Designing a nanobody against Hypoxic response protein 1

This site on the archaeal Hypoxic response protein 1 posed a mixed chemical problem. Its helices displayed hydrophobic side chains beside arginine and glutamate, so a binder had to cover greasy surface without burying charges unpaired.

Target sequence: MQSVKISEVMTKKVLTVDPATSLGETARKMYENRIGCLVVVEENRCVGIITERDFVRLFYQRIDPDSRVGEYMTKPAVTVSEDASVNEARNIMETHSIRHLPVVDRRGSLVGVVSIRDIFERVITLI

Starting nanobody: QVQLVESGGGLVQPGRSLRLSCAASGYLSSFFTQAWYRQAPGKQRELVASINSGGTTNYADSVKGRFTISRDNGKNTVYLQMNSLKPEDTAVYYCNVKLVDYWGQGTQVTVSS

Co-folded model of the target and the binder:
Amino acid sequence: MQSVKISEVMTKKVLTVDPATSLGETARKMYENRIGCLVVVEENRCVGIITERDFVRLFYQRIDPDSRVGEYMTKPAVTVSEDASVNEARNIMETHSIRHLPVVDRRGSLVGVVSIRDIFERVITLI
Amino acid sequence: QVQLVESGGGLVQPGRSLRLSCAASGYLSSFFTQAWYRQAPGKQRELVASINSGGTTNYADSVKGRFTISRDNGKNTVYLQMNSLKPEDTAVYYCNVKLVDYWGQGTQVTVSS
Repeated sequence: MQSVKISEVMTKKVLTVDPATSLGETARKMYENRIGCLVVVEENRCVGIITERDFVRLFYQRIDPDSRVGEYMTKPAVTVSEDASVNEARNIMETHSIRHLPVVDRRGSLVGVVSIRDIFERVITLI
Repeated sequence: QVQLVESGGGLVQPGRSLRLSCAASGYLSSFFTQAWYRQAPGKQRELVASINSGGTTNYADSVKGRFTISRDNGKNTVYLQMNSLKPEDTAVYYCNVKLVDYWGQGTQVTVSS
């Protein structure tokens, strides 16, 4: 269980946007692809993350949907190595009260995303 | 795929005890932080007790010294021992894996004379 690597449970086909992408376009991409989080990348490096929860806040604050995601994303993003264990990822998520982690390789390049739900589903499968 | 099933609720008099159980089909009880929440009519759901993977427990101030969370790894079950029950403990009690949106149907606890 604790020896299971994040690379074994992560979603490898990661949808991304660059920091110049509008909040409106970002939300559209999340909605149409039924994803709750979107990684913001610059030259394949994770520079931030934005979630559905962030959009609730942005809506309440009446932020212009034409604004750039790079200005409102969570930065720096908390990430995890693809070689890390699911226990390490669980600890990070619990410590930061977050449900999604971008996964990076040894060079810092984005290779996936993992959620607390992905970890949970794998844990019950291994038993 | 995973179901959380609470049990052990009921109607009891003040000062009495109840033991709630949370059984998870196909779930190891020690890997994730597990918690008990409660919701009284007209109030927000509140954290009552939690137990993390290392066995560290946390309690709401209103239940400290009266309630004890524990788990039995062999049975995939988390318990809430509720002693010295008071009318203000009346609520539906839910078990939950923190950060994961899995909830059971809850079990009603009613403390009334």

Residues are numbered sequentially along each chain, without an antibody scheme, and belong to the nanobody unless labelled as the target's. All structures and effects here were predicted by a model, not measured, and real binding may differ. Each candidate was made from the best design so far, the incumbent, and compared with it.

1. The first candidate carried S53K in CDR2, where serine grazed target R90. Computed binding went down, and the starting design remained the incumbent. The model could not place the candidate reliably, so repulsion between lysine and the target arginine was only a plausible explanation.

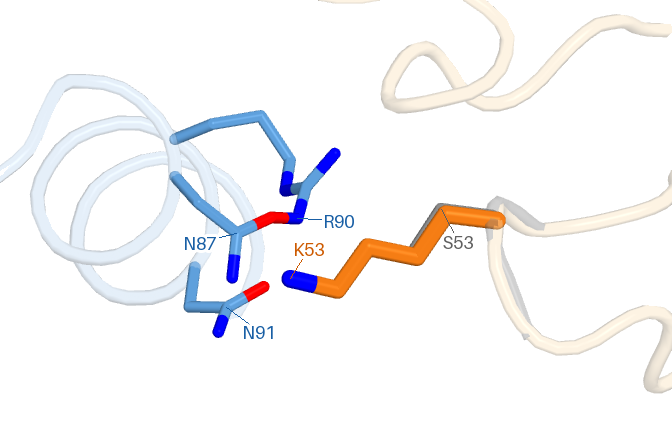
S53K overlaid on the earlier pose near target N87, R90 and N91, with the old side chain gray, the new one orange and target residues blue. The close-ups each come from a single predicted structure, whose polar contacts are dashed; a bond that most other predictions lack is treated as absent in the text.

2. S53A removed the hydroxyl from the same serine beside target R90. Predicted binding was about level, and the substitution was not kept. Alanine still brushed the arginine, although T33 lost its backbone hydrogen bond to target E94. The hydroxyl apparently contributed little in this design.

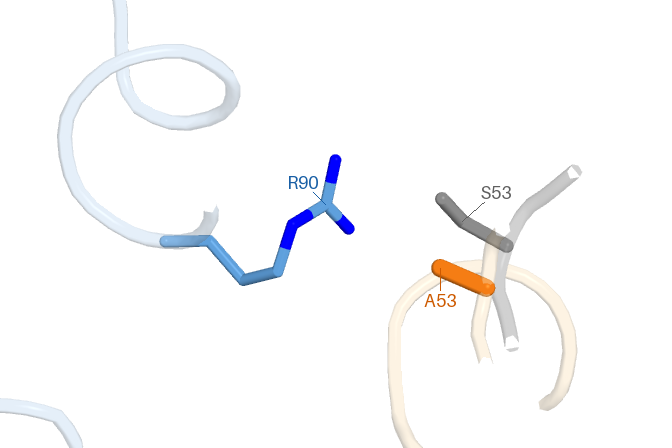
S53A beside target R90.

3. F32Y+V97I altered a CDR1 phenylalanine that lay against target R90, I116 and F120, and a CDR3 valine without a lasting contact. The pair was predicted to bind worse and was discarded. No dependable pose emerged. Burying a hydroxyl among hydrophobic groups may have been costly, but the larger residue at 97 could also have been responsible.

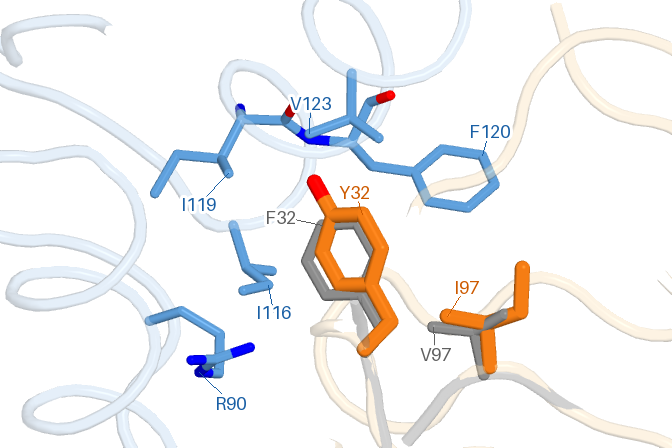
F32Y+V97I overlaid on the earlier pose, with target R90, I116, I119, F120 and V123.

4. Next came L28W+L99V. In CDR1, L28 had no regular partner, whereas L99 in CDR3 nestled against target M93, E94, S97 and I116 and made a backbone hydrogen bond to target R99. The result was a predicted loss, and the incumbent stayed. The binding geometry was uncertain. Valine may have been too short to fill leucine's place, though the bulky tryptophan was not tested separately.

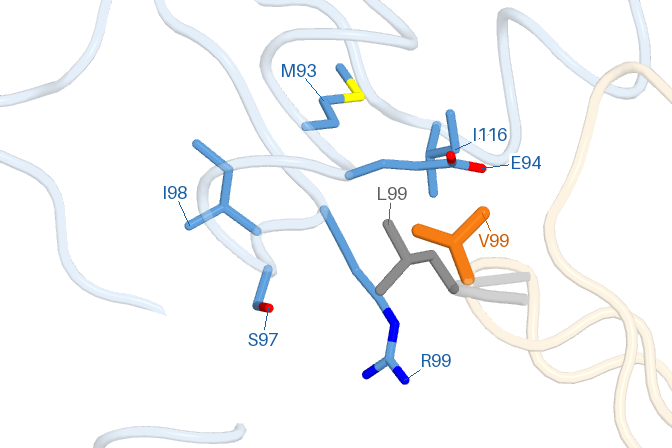
L99V among target M93, E94, S97, R99 and I116.

5. L99M+Y102F changed that leucine again, along with a CDR3 tyrosine resting on target F120. The modelled interaction hardly changed, so neither was adopted. F102 retained the ring contact. M99 still met target M93, E94 and I116, but lost target S97 and the bond to target R99. Preserving hydrophobic bulk probably made the pair tolerable.

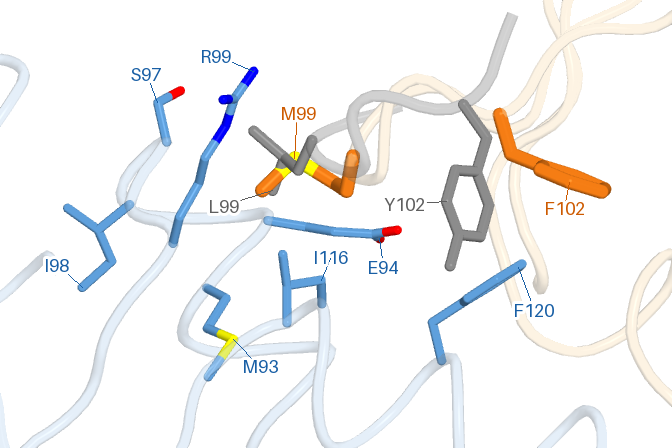
L99M+Y102F with target M93, E94, I116 and F120.

6. L28N put a small amide in place of the CDR1 leucine that had no persistent contact. Computed binding went up, and this candidate became the incumbent. N28 only skimmed target I127, while L99 gained packing against target R99 and F32 lost it against target I116. These shifts did not clearly explain the gain, though a polar residue may have suited an exposed position better.

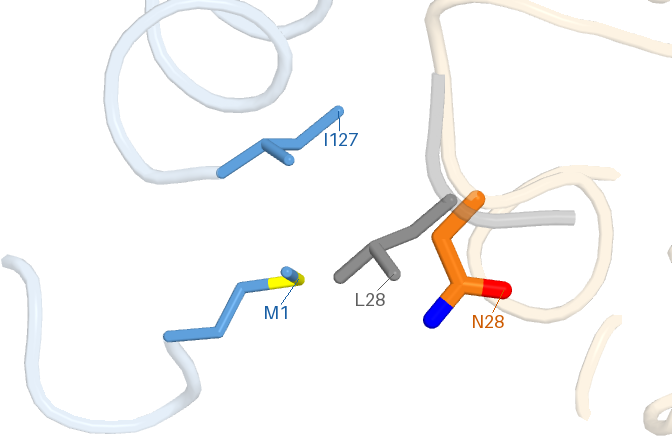
L28N near target M1 and I127.

7. Y27I+N28M replaced a CDR1 tyrosine lying on target F120 and the asparagine near target I127. With no appreciable predicted gain or loss, the incumbent held. I27 still met target F120, M28 reached target M1 and I127, and F32 recovered target I116. However, V2, V97 and L99 lost packing on target I124, F120 and R99, respectively, perhaps cancelling the additions.

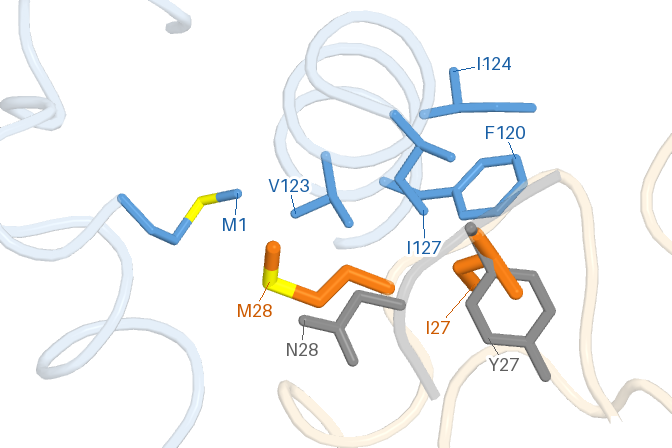
Y27I+N28M with target M1, F120, I124 and I127.

8. N52Y+L99Q combined a substitution at a CDR2 position lacking stable contacts with one at the leucine seated against target M93, E94, S97, R99 and I116. The modelled interaction got weaker, and both were dropped. No trustworthy pose was found. A polar amide may have fitted poorly beside target M93 and I116, but an effect of the tyrosine could not be excluded.

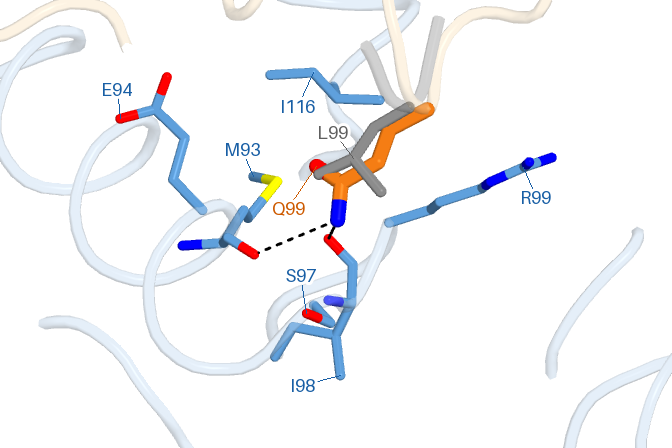
L99Q among target M93, E94, S97, R99 and I116.

9. T56I changed a CDR2 threonine that made no consistent contact. Computed binding stayed about the same, leaving the incumbent in place. Isoleucine found no partner either, presumably because the position lay too far from the target for added hydrophobicity to matter.

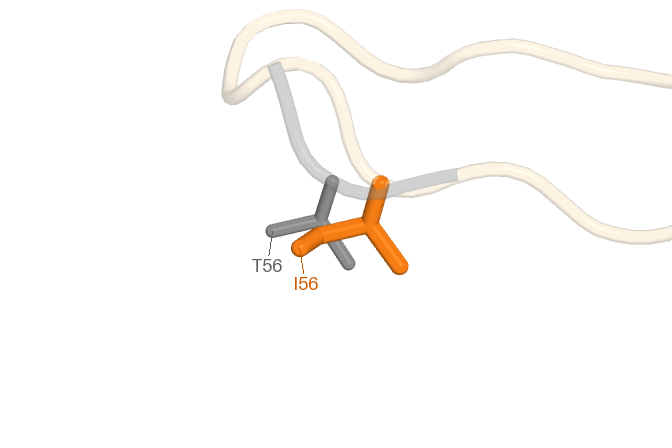
T56I, with no target residue close enough to be drawn.

10. L99H changed only the leucine held between target M93, I116 and their neighbours. This candidate was predicted to bind worse and was set aside. Its contacts could not be assigned with confidence. Together with the valine, glutamine and methionine candidates, it suggested that position 99 needed a nonpolar side chain of sufficient reach.

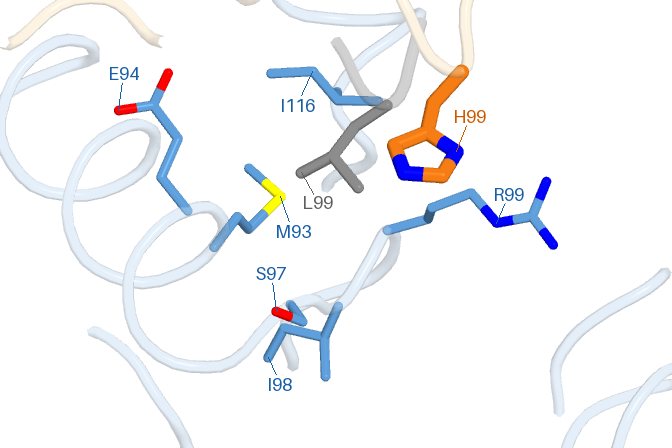
L99H among target M93, E94, S97, R99 and I116.

11. Y27K+Y102L replaced two tyrosines that both leaned on target F120. The predicted gain was large, and both substitutions were carried forward. L102 stayed on target F120, while K27 lightly touched target I124 and L126. N28 now packed against target V123 and hydrogen bonded to its backbone, and F32 regained target I116, although V97, L99 and V100 gave up some packing. Relieving aromatic crowding may have let CDR1 settle, but neither substitution could be credited alone.

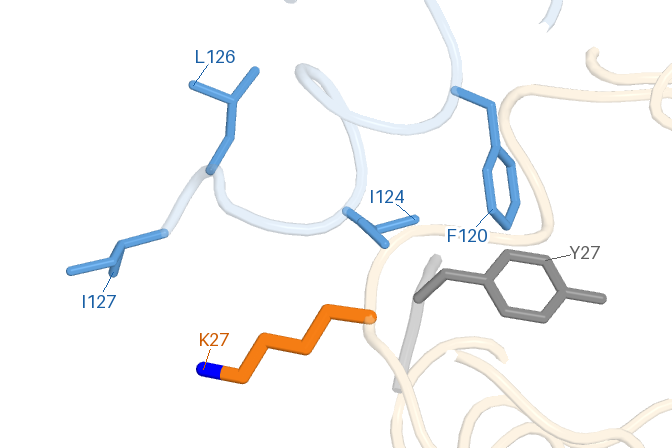
Y27K near target F120, I124, L126 and I127.

12. K27Y+G54D restored tyrosine where lysine grazed target I124 and L126, and put an acid at a CDR2 glycine with no steady partner. Computed binding went down sharply, so the incumbent stood. Y27 returned to target F120, N28 lost its hold on target V123, and F32 lost target I119. This supported the idea that tyrosine hindered the seating of CDR1, although D54, which found no partner, might have strained CDR2.

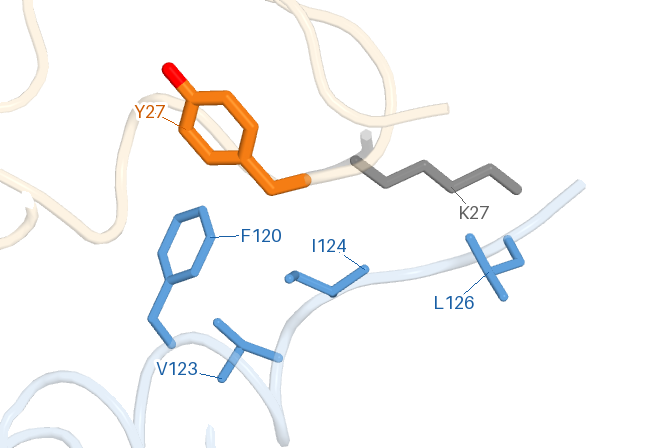
K27Y with target F120, V123, I124 and L126.

13. G26K+S29V altered two CDR1 residues, neither in sustained contact with the target. The modelled interaction got stronger, making this the incumbent. K26 just reached target I124, and V29 remained unengaged. Farther away, L99 packed against target R99 again and D101 formed a salt bridge with target R53. The benefit may therefore have been indirect, through loop shape or binding angle.

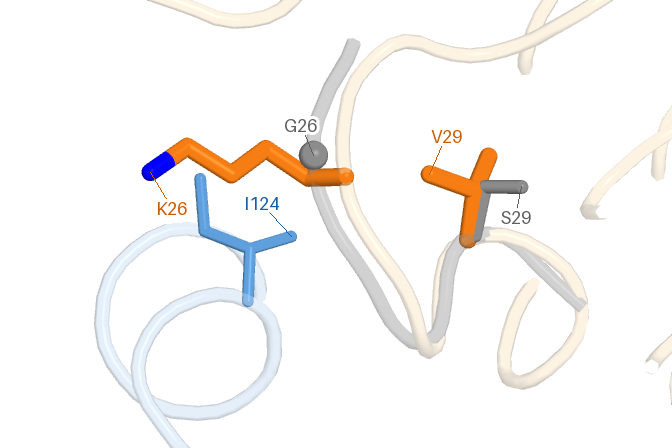
G26K+S29V near target I124.

14. F31I removed a CDR1 ring surrounded by target M1, V86, N87, R90, I119 and V123. A large predicted loss followed, and phenylalanine was retained. I31 kept only the backbone hydrogen bond to target R90. N28 also lost target M1, S53 lost a hydrogen bond to target R90, and the D101 salt bridge disappeared. The smaller, branched side chain probably could not fill the hollow that anchored the loop.

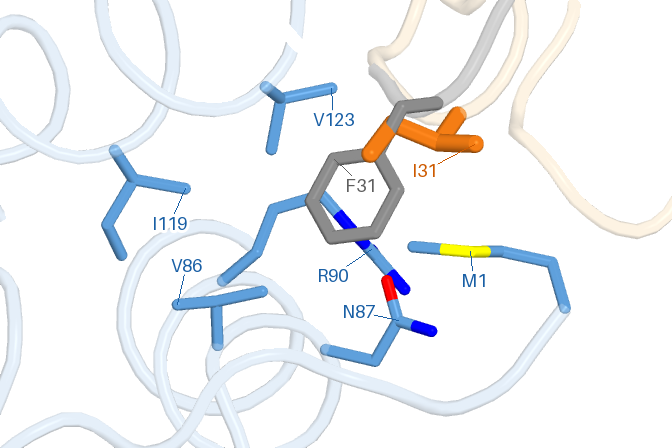
F31I among target M1, V86, N87, R90, I119 and V123.

15. V100L lengthened a CDR3 valine that sat against target F120 and made a backbone hydrogen bond to target R117. Computed binding went down, and valine stayed. Leucine still touched target F120, but the bond vanished, as did the contacts of V2 with target I124 and of F32 with target I119 and V123. The extra bulk may have wedged the surfaces apart.

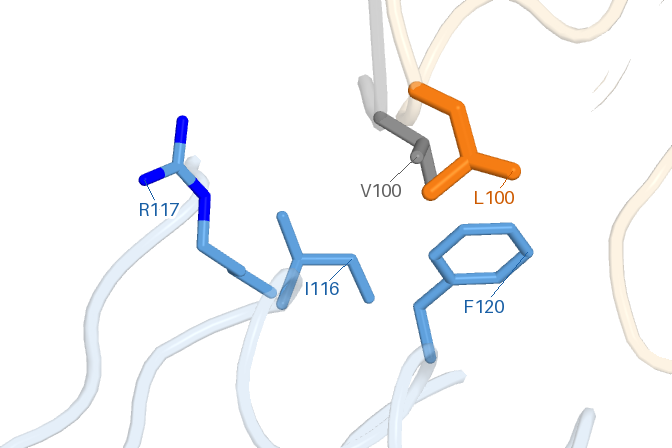
V100L beside target I116, R117 and F120.

16. F32W+T33P changed the phenylalanine contacting target R90, I116, I119, F120 and V123, and the threonine that hydrogen bonded to target E94 through both backbone and side chain. The candidate was predicted to bind far worse and was rejected. W32 kept all but target V123, P33 scarcely met target E94, and L99 lost target M93, S97 and R99. Proline lacks both a backbone NH and a hydroxyl, which likely mattered, though tryptophan's size may have contributed.

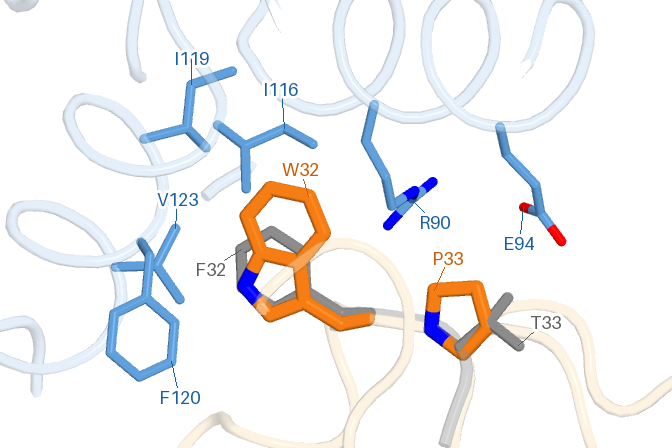
F32W+T33P with target R90, E94, I116, F120 and V123.

The best design overall was candidate 13, which carried G26K+Y27K+L28N+S29V+Y102L. It was predicted to bind far better than the starting nanobody, with a confidently modelled interface.

Final nanobody: QVQLVESGGGLVQPGRSLRLSCAASKKNVSFFTQAWYRQAPGKQRELVASINSGGTTNYADSVKGRFTISRDNGKNTVYLQMNSLKPEDTAVYYCNVKLVDLWGQGTQVTVSS

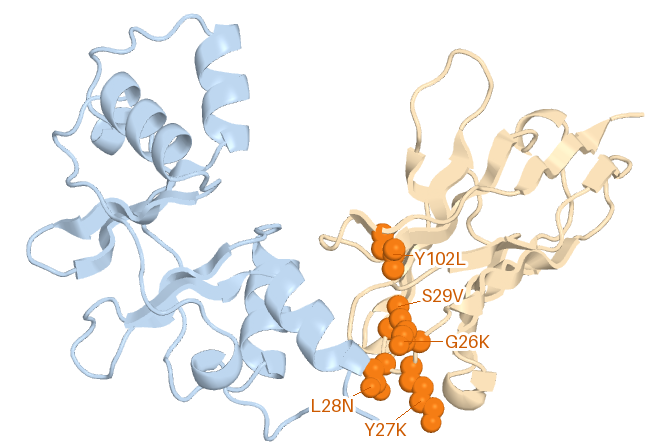
The final complex, with the target pale blue, the nanobody pale orange and side chains that differ from the start as orange spheres.

For this target, the predictions favored a hydrophobic core of closely matched sizes: phenylalanines at 31 and 32 against the helices, leucine or perhaps methionine at 99 beside target M93 and I116, and a compact V100 joining V2 and L102 around target F120. Polar partners bordered that core, with T33 bonding to target E94, S53 to target R90, D101 to target R53, and N28 to the backbone of target V123 and L126.

The predictions disfavored isoleucine at 31, extra length at 100, lysine at 53 and histidine at 99. Less certainly, because the evidence came from paired substitutions, they favored lysine over tyrosine at 27 and argued against larger aromatics at 32, proline at 33, and valine or glutamine at 99.